Designing a nanobody against MsrB

We start with a nanobody of 117 residues, modelled with its CDR3 loop and part of its framework lying against surface loops of the peptide methionine sulfoxide reductase MsrB.

The target: MADPKHKSEREWSEELTPQQYHVLREKGTERPFSGEYDEFFEQGEYVCAGCGQKLFASDAKYSSGCGWPAFTRPSMGDAVAEHRDTTHGMIRTEVTCAKCDGHLGHVFPDGPVDQGGLRYCINSAALEFSGDTTDNKGE

The starting nanobody: QVQLVESGGGLVQSGDSLRLSCTASGRFFSSLDIGWYRQAPGKRRELVADIFSSGGAIYADSVKGRFTISRDNTKDTVYLQMNSLKPEDTAVYYCNAFLELGQTYYWGKGTQVTVSS

Computed backbone of the complex, before any changes:
């Protein structure tokens, strides 16, 4: 498998849907209340739609009402990278996939206080869901 | 701040057409992505069609080929042409303006569309 940081934008555009490319590679934001995972709370993991890196788990997902998937934390601290974003006259913290540098969304300090106070506001188009294997032993 | 006014809803029969309009107040209309959402009783709100500030459009699968979204930047208005209407299209239709800067959006008050069989 090729190193995702060496993949060309042509290769990305051929592998990703137009919406995935817009978000992951062009730093776009999907429309509010439109994403597949906005009101989705099945148990499992969320991986980067570009490279498959594990990014978030369902136990950190919550309903923020903001119109995009919200997580209190990434699955591992080094799964994402955070960057100061001062564009457009605002100060925000961009969140990218640490493996492929794909744009995921932003993190805000208005999350649930009892879970660390952070809201990772993530585009559904940047994610693919992988459901948990059901454990049939002992119910 | 953006204010949105929808119009064109009503009661029609299956197979009929309707044209919804969404007019935005504000000088930055050309920078907005404007979309139509709908909500039937007991259902979640769903995106129907969206038109980018650049002029590209996307559609929900359930309306593709029947509905067409367009924009007129000189009138600050977005239109939804709804053809071949079905009873399952019955819903309150909401206009939504999205300004990607700051991830800010604005809702209209909605317009009722009712399609009788």

Numbering runs sequentially along each chain and follows no antibody scheme. In CDR3, F98 and Y105 both rest against the target's P32 and W68, while E100 and L101 reach target T29 and M90, respectively. From CDR2, D50 pairs with target R31. The framework's Y37, W107 and L47 line the target's stretch from P32 to S34, and its R44 meets target E39. Nothing here is measured: the structures are predicted, and each effect on binding is a computational judgment from a model's assessment of the interface.

Variant 1. We begin with D50G in CDR2, a predicted loss. The aspartate forms a salt bridge with target R31, which glycine cannot make. The variant has no reliably predicted pose, so we cannot tell whether the missing charge is the cause, and the starting design remains the incumbent, our best so far.

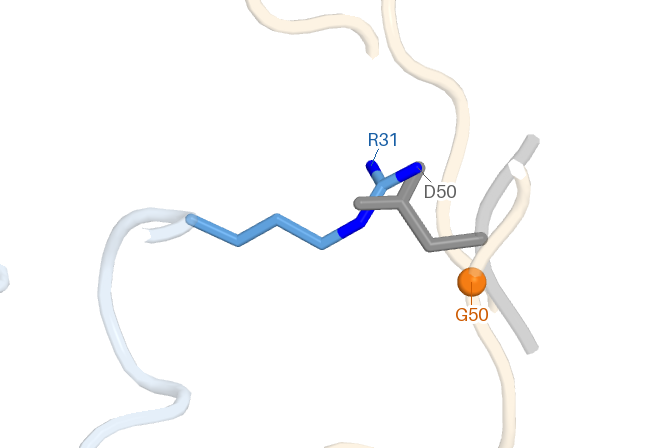
D50G beside target R31, with the old side chain in gray, the new residue in orange and the target in blue. The close-ups each come from a single predicted structure, whose polar contacts are dashed; the text follows the consensus of the predictions, so the two can differ.

Variant 2. D50N+F98T+Y105T is computed to be unfavorable. Asparagine removes the charge facing target R31, and two small threonines replace the rings that cover target P32 and W68. Less buried surface is a plausible cost, but the placement is uncertain and the three effects cannot be separated.

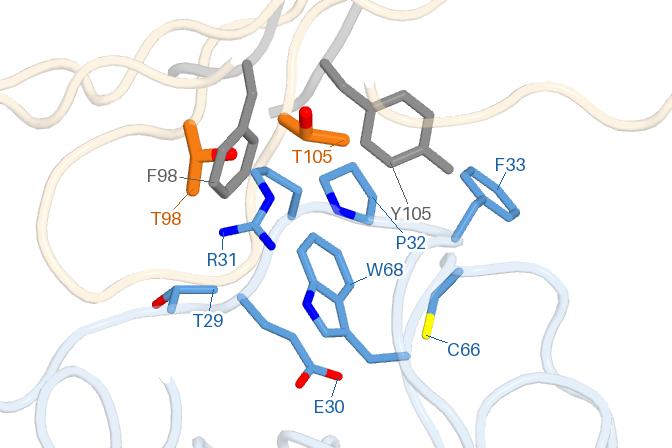
F98T+Y105T near target T29, P32, F33 and W68.

Variant 3. With F98M+Y105L, predicted binding is reduced. Both new side chains are hydrophobic, yet no dependable pose emerges. Flat rings stack well against proline and tryptophan, so the target's P32 and W68 may need an aromatic shape from at least one of these positions.

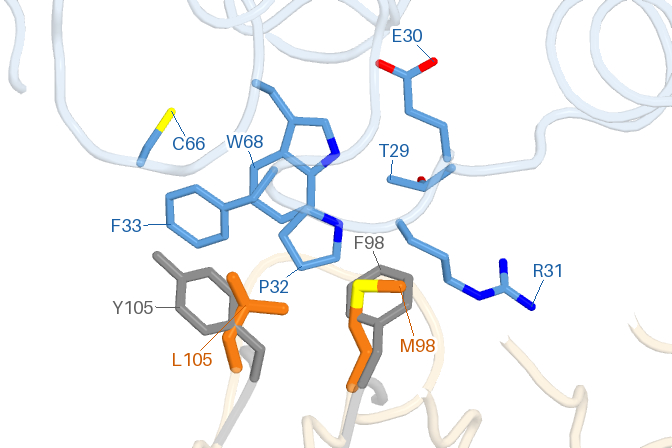
F98M+Y105L laid onto the incumbent's pose, by target P32, F33 and W68.

Variant 4. Y105I alone is predicted to be deleterious. The tyrosine touches target P32, F33, C66 and W68 and hydrogen bonds to the C66 backbone. Isoleucine has neither ring nor hydroxyl, and with its own contacts unresolved, either absence could matter.

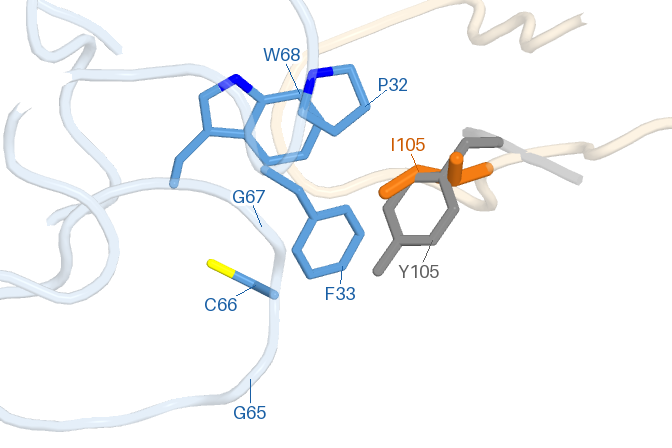
Y105I among target P32, F33, C66 and W68.

Variant 5. D50P+F52Y+F98Q gives a predicted loss. The binder's F52 only grazes target R31, so it has little contact to lose. Proline removes the salt bridge and constrains the backbone, while glutamine puts a polar amide where a ring meets target P32 and W68. The model cannot place this variant with confidence, and any of the three could contribute.

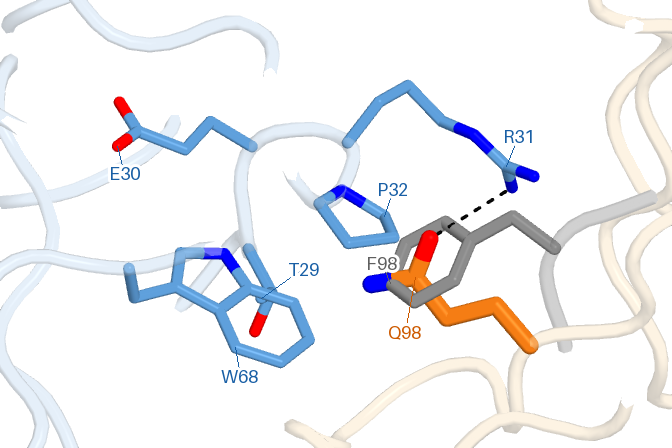
F98Q facing target T29, P32 and W68.

Variant 6. Predicted binding is reduced by D50R+Y105S. Arginine would bring a positive charge toward target R31, and serine is probably too short to fill the tyrosine's site. Both explanations are inferences, since the new pose is in doubt.

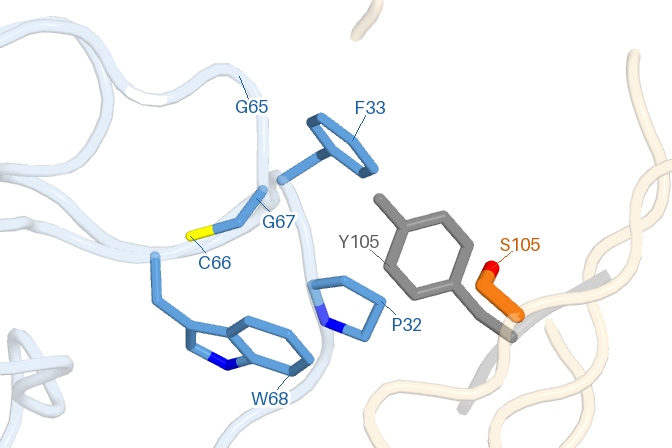
Y105S superimposed on the incumbent's pose, near target F33, C66 and W68.

Variant 7. F52K+E100D+L101G brings a predicted gain and becomes the incumbent. The shorter D100 keeps the hydrogen bond to the backbone of target T29, and now also touches and hydrogen bonds to target H22. G101 gives up leucine's contacts with target H88 and M90, but bonds to T29 through its own backbone. Elsewhere, binder F98 picks up target E30, and binder Q103 bonds to the backbone of target C121. K52 puts a like charge near target R31, which suggests that the benefit comes from CDR3, though no mutation is isolated here.

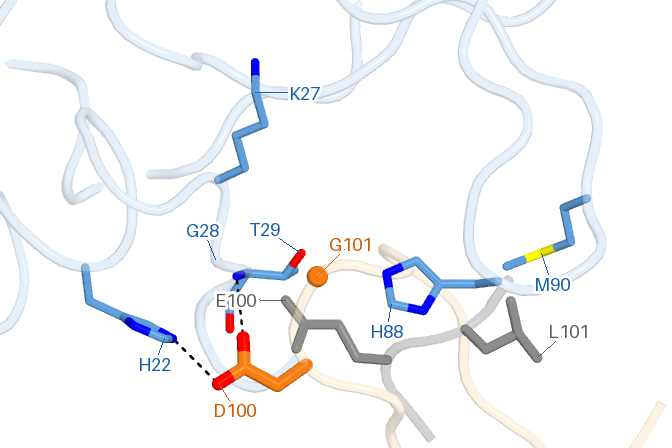
E100D+L101G with target H22, T29, H88 and M90.

Variant 8. D100Y is computed to be strongly unfavorable. In the incumbent, a compact aspartate links the target's H22 and T29 through hydrogen bonds. A bulky tyrosine probably cannot reproduce that geometry, and the model finds no convincing alternative.

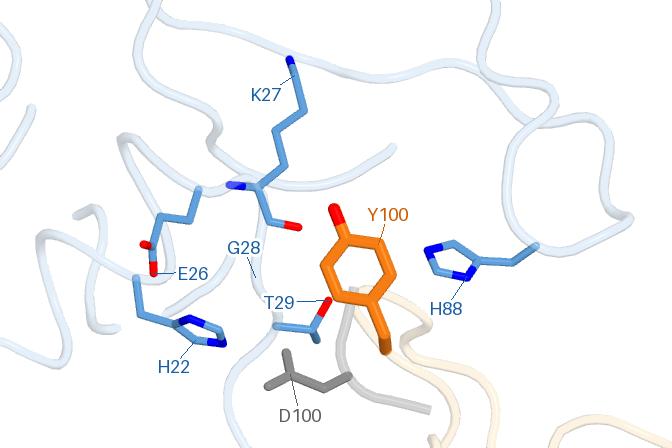
D100Y laid onto the incumbent's pose, beside target H22, G28 and T29.

Variant 9. Y105K produces a large predicted loss. Lysine offers a flexible, charged chain to the largely nonpolar surface of target P32, F33 and W68. That looks like a poor chemical match, although we have no trustworthy pose to inspect.

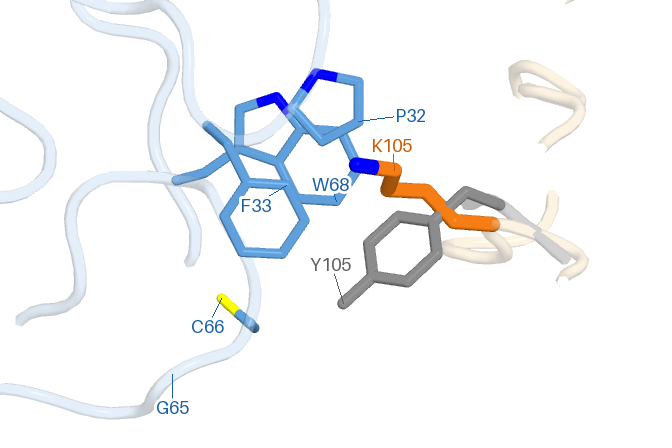
Y105K overlaid on the incumbent's pose, against target P32, F33 and W68.

Variant 10. With F98N, predicted binding is sharply reduced. The phenylalanine lies along the target's loop from T29 to P32 and also reaches W68. The variant's placement is unsettled, but a small polar amide could hardly cover the same ground, so this single mutation points to F98 as an anchor.

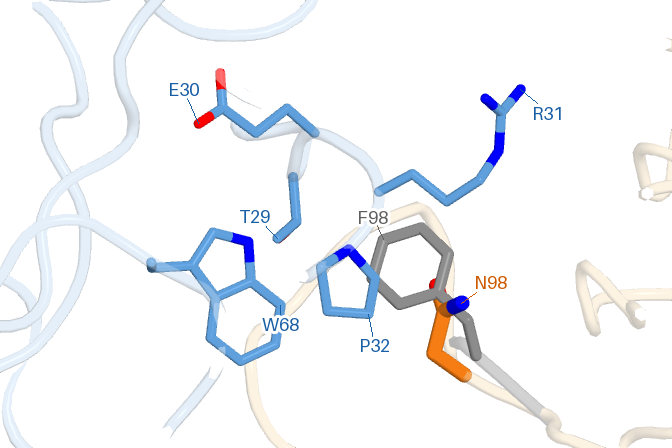
F98N set onto the incumbent's pose, along target T29 to P32 and W68.

Variant 11. G101S+G102A+Y105R is predicted to be highly deleterious. The two glycines make backbone hydrogen bonds to target T29 and R92, respectively, and the new contacts cannot be assigned reliably. Given Y105K, losing the ring against target W68 could be enough, so we learn little about either glycine.

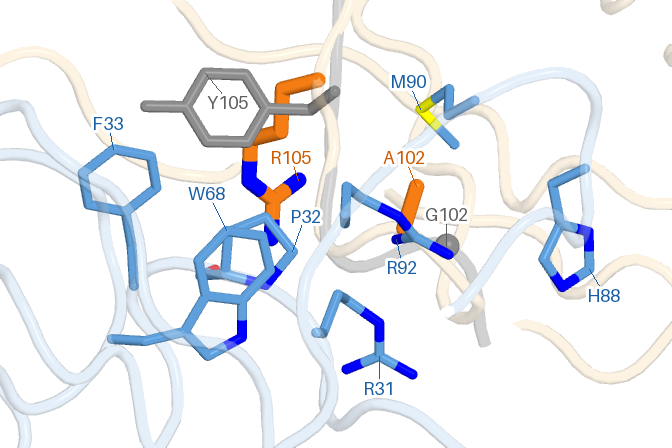
G102A+Y105R laid onto the incumbent's pose, with target F33, W68, M90 and R92.

Variant 12. G102T improves predicted binding and is carried forward. This position trades its backbone hydrogen bond to target R92 for one to T29, and the new side chain settles against target H88 and M90. Threonine plausibly helps by recovering the surface that binder L101 once covered.

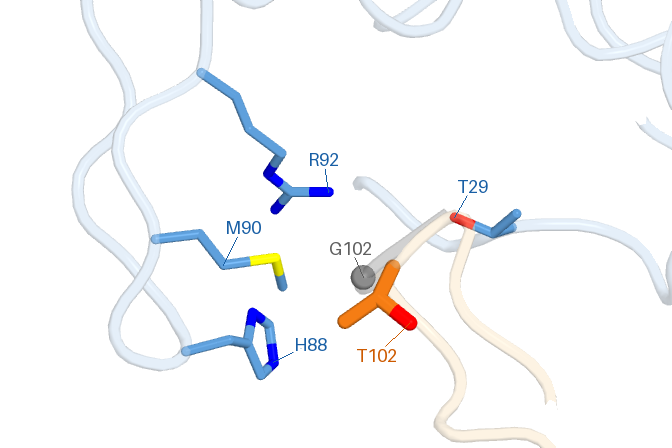
G102T among target T29, H88, M90 and R92.

Variant 13. S54D+Q103M+Y105D comes out as a predicted loss. Binder position 54 has no consistent contact either way. M103 touches more of the target, including F108, I122 and N123, but forfeits hydrogen bonds to H106 and the C121 backbone. D105 retains only target W68, and binder F98 loses target E30. The added packing apparently fails to offset these losses, though Q103M is never tested alone.

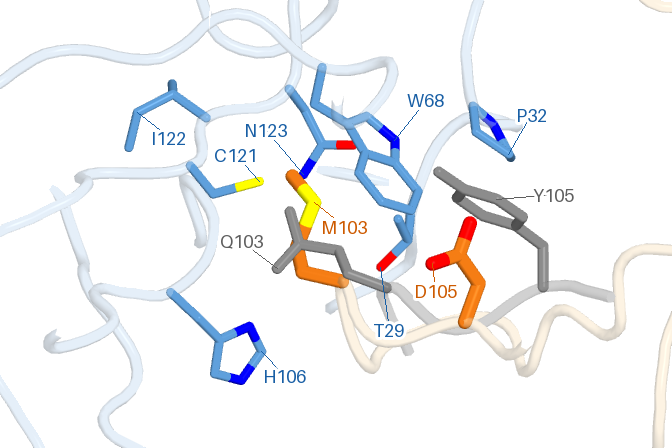
Q103M+Y105D near target P32, W68, H106 and C121.

Variant 14. I34Y+T104V is computed to be favorable, and both mutations join the incumbent. Position 34, in CDR1, only brushes target R31 before and after, and V104 just skims target M90. Nearby, binder Q103 gains a hydrogen bond to target R92 while letting go of C121. These contacts do not clearly explain the gain.

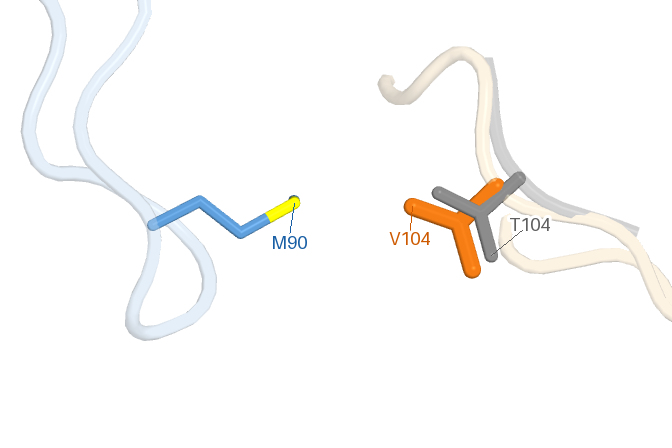
T104V next to target M90.

Variant 15. D50G, now made on this incumbent, yields a large predicted gain and is kept. The salt bridge to target R31 disappears, as does a hydrogen bond from binder N96 to that arginine. In exchange, R31 bonds to the backbone of binder I51, and binder Y37 packs against target F33. Removing the side chain may let R31 settle against the nanobody's main chain. The same mutation is a predicted loss in variant 1, so its benefit seems to depend on some of the mutations adopted in between.

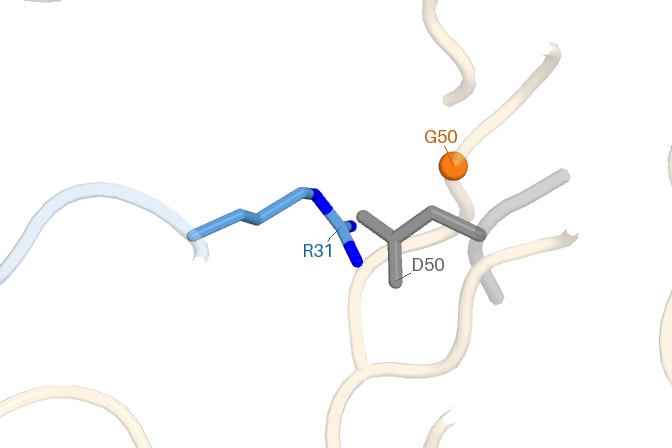
D50G alongside target R31.

That last variant is our best overall. It carries I34Y+D50G+F52K+E100D+L101G+G102T+T104V, its interface is modelled with confidence, and its predicted binding is greatly improved over the start.

The final nanobody: QVQLVESGGGLVQSGDSLRLSCTASGRFFSSLDYGWYRQAPGKRRELVAGIKSSGGAIYADSVKGRFTISRDNTKDTVYLQMNSLKPEDTAVYYCNAFLDGTQVYYWGKGTQVTVSS

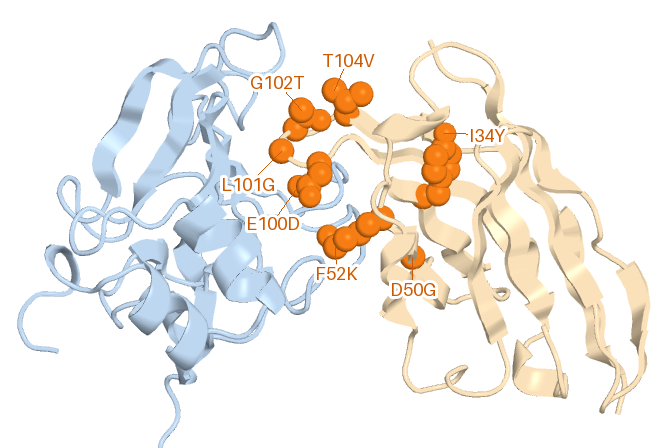
The whole final complex, with the target in pale blue, the binder in pale orange and the side chains that differ from the start as orange spheres.

So what does MsrB want from a binder? The predictions favor aromatic rings at binder positions 98 and 105, covering target P32 and W68, with Y105 also bonding to the backbone of target C66. Between those rings, they favor a short aspartate at 100 for target H22 and T29, accompanied by glycine at 101, a threonine at 102 for target H88 and M90, and a retained glutamine at 103 that bonds to target R92 and H106. The framework completes the interface, with Y37 and W107 on target F33 and R44 paired with target E39, though these positions are never varied.

The predictions argue against aliphatic, small polar or charged replacements for the two rings, and against a bulky ring at 100. At position 50 they favor glycine, with target R31 meeting the binder's backbone, but only in the remodelled nanobody, so a mutation rejected early can deserve another test once its surroundings have changed.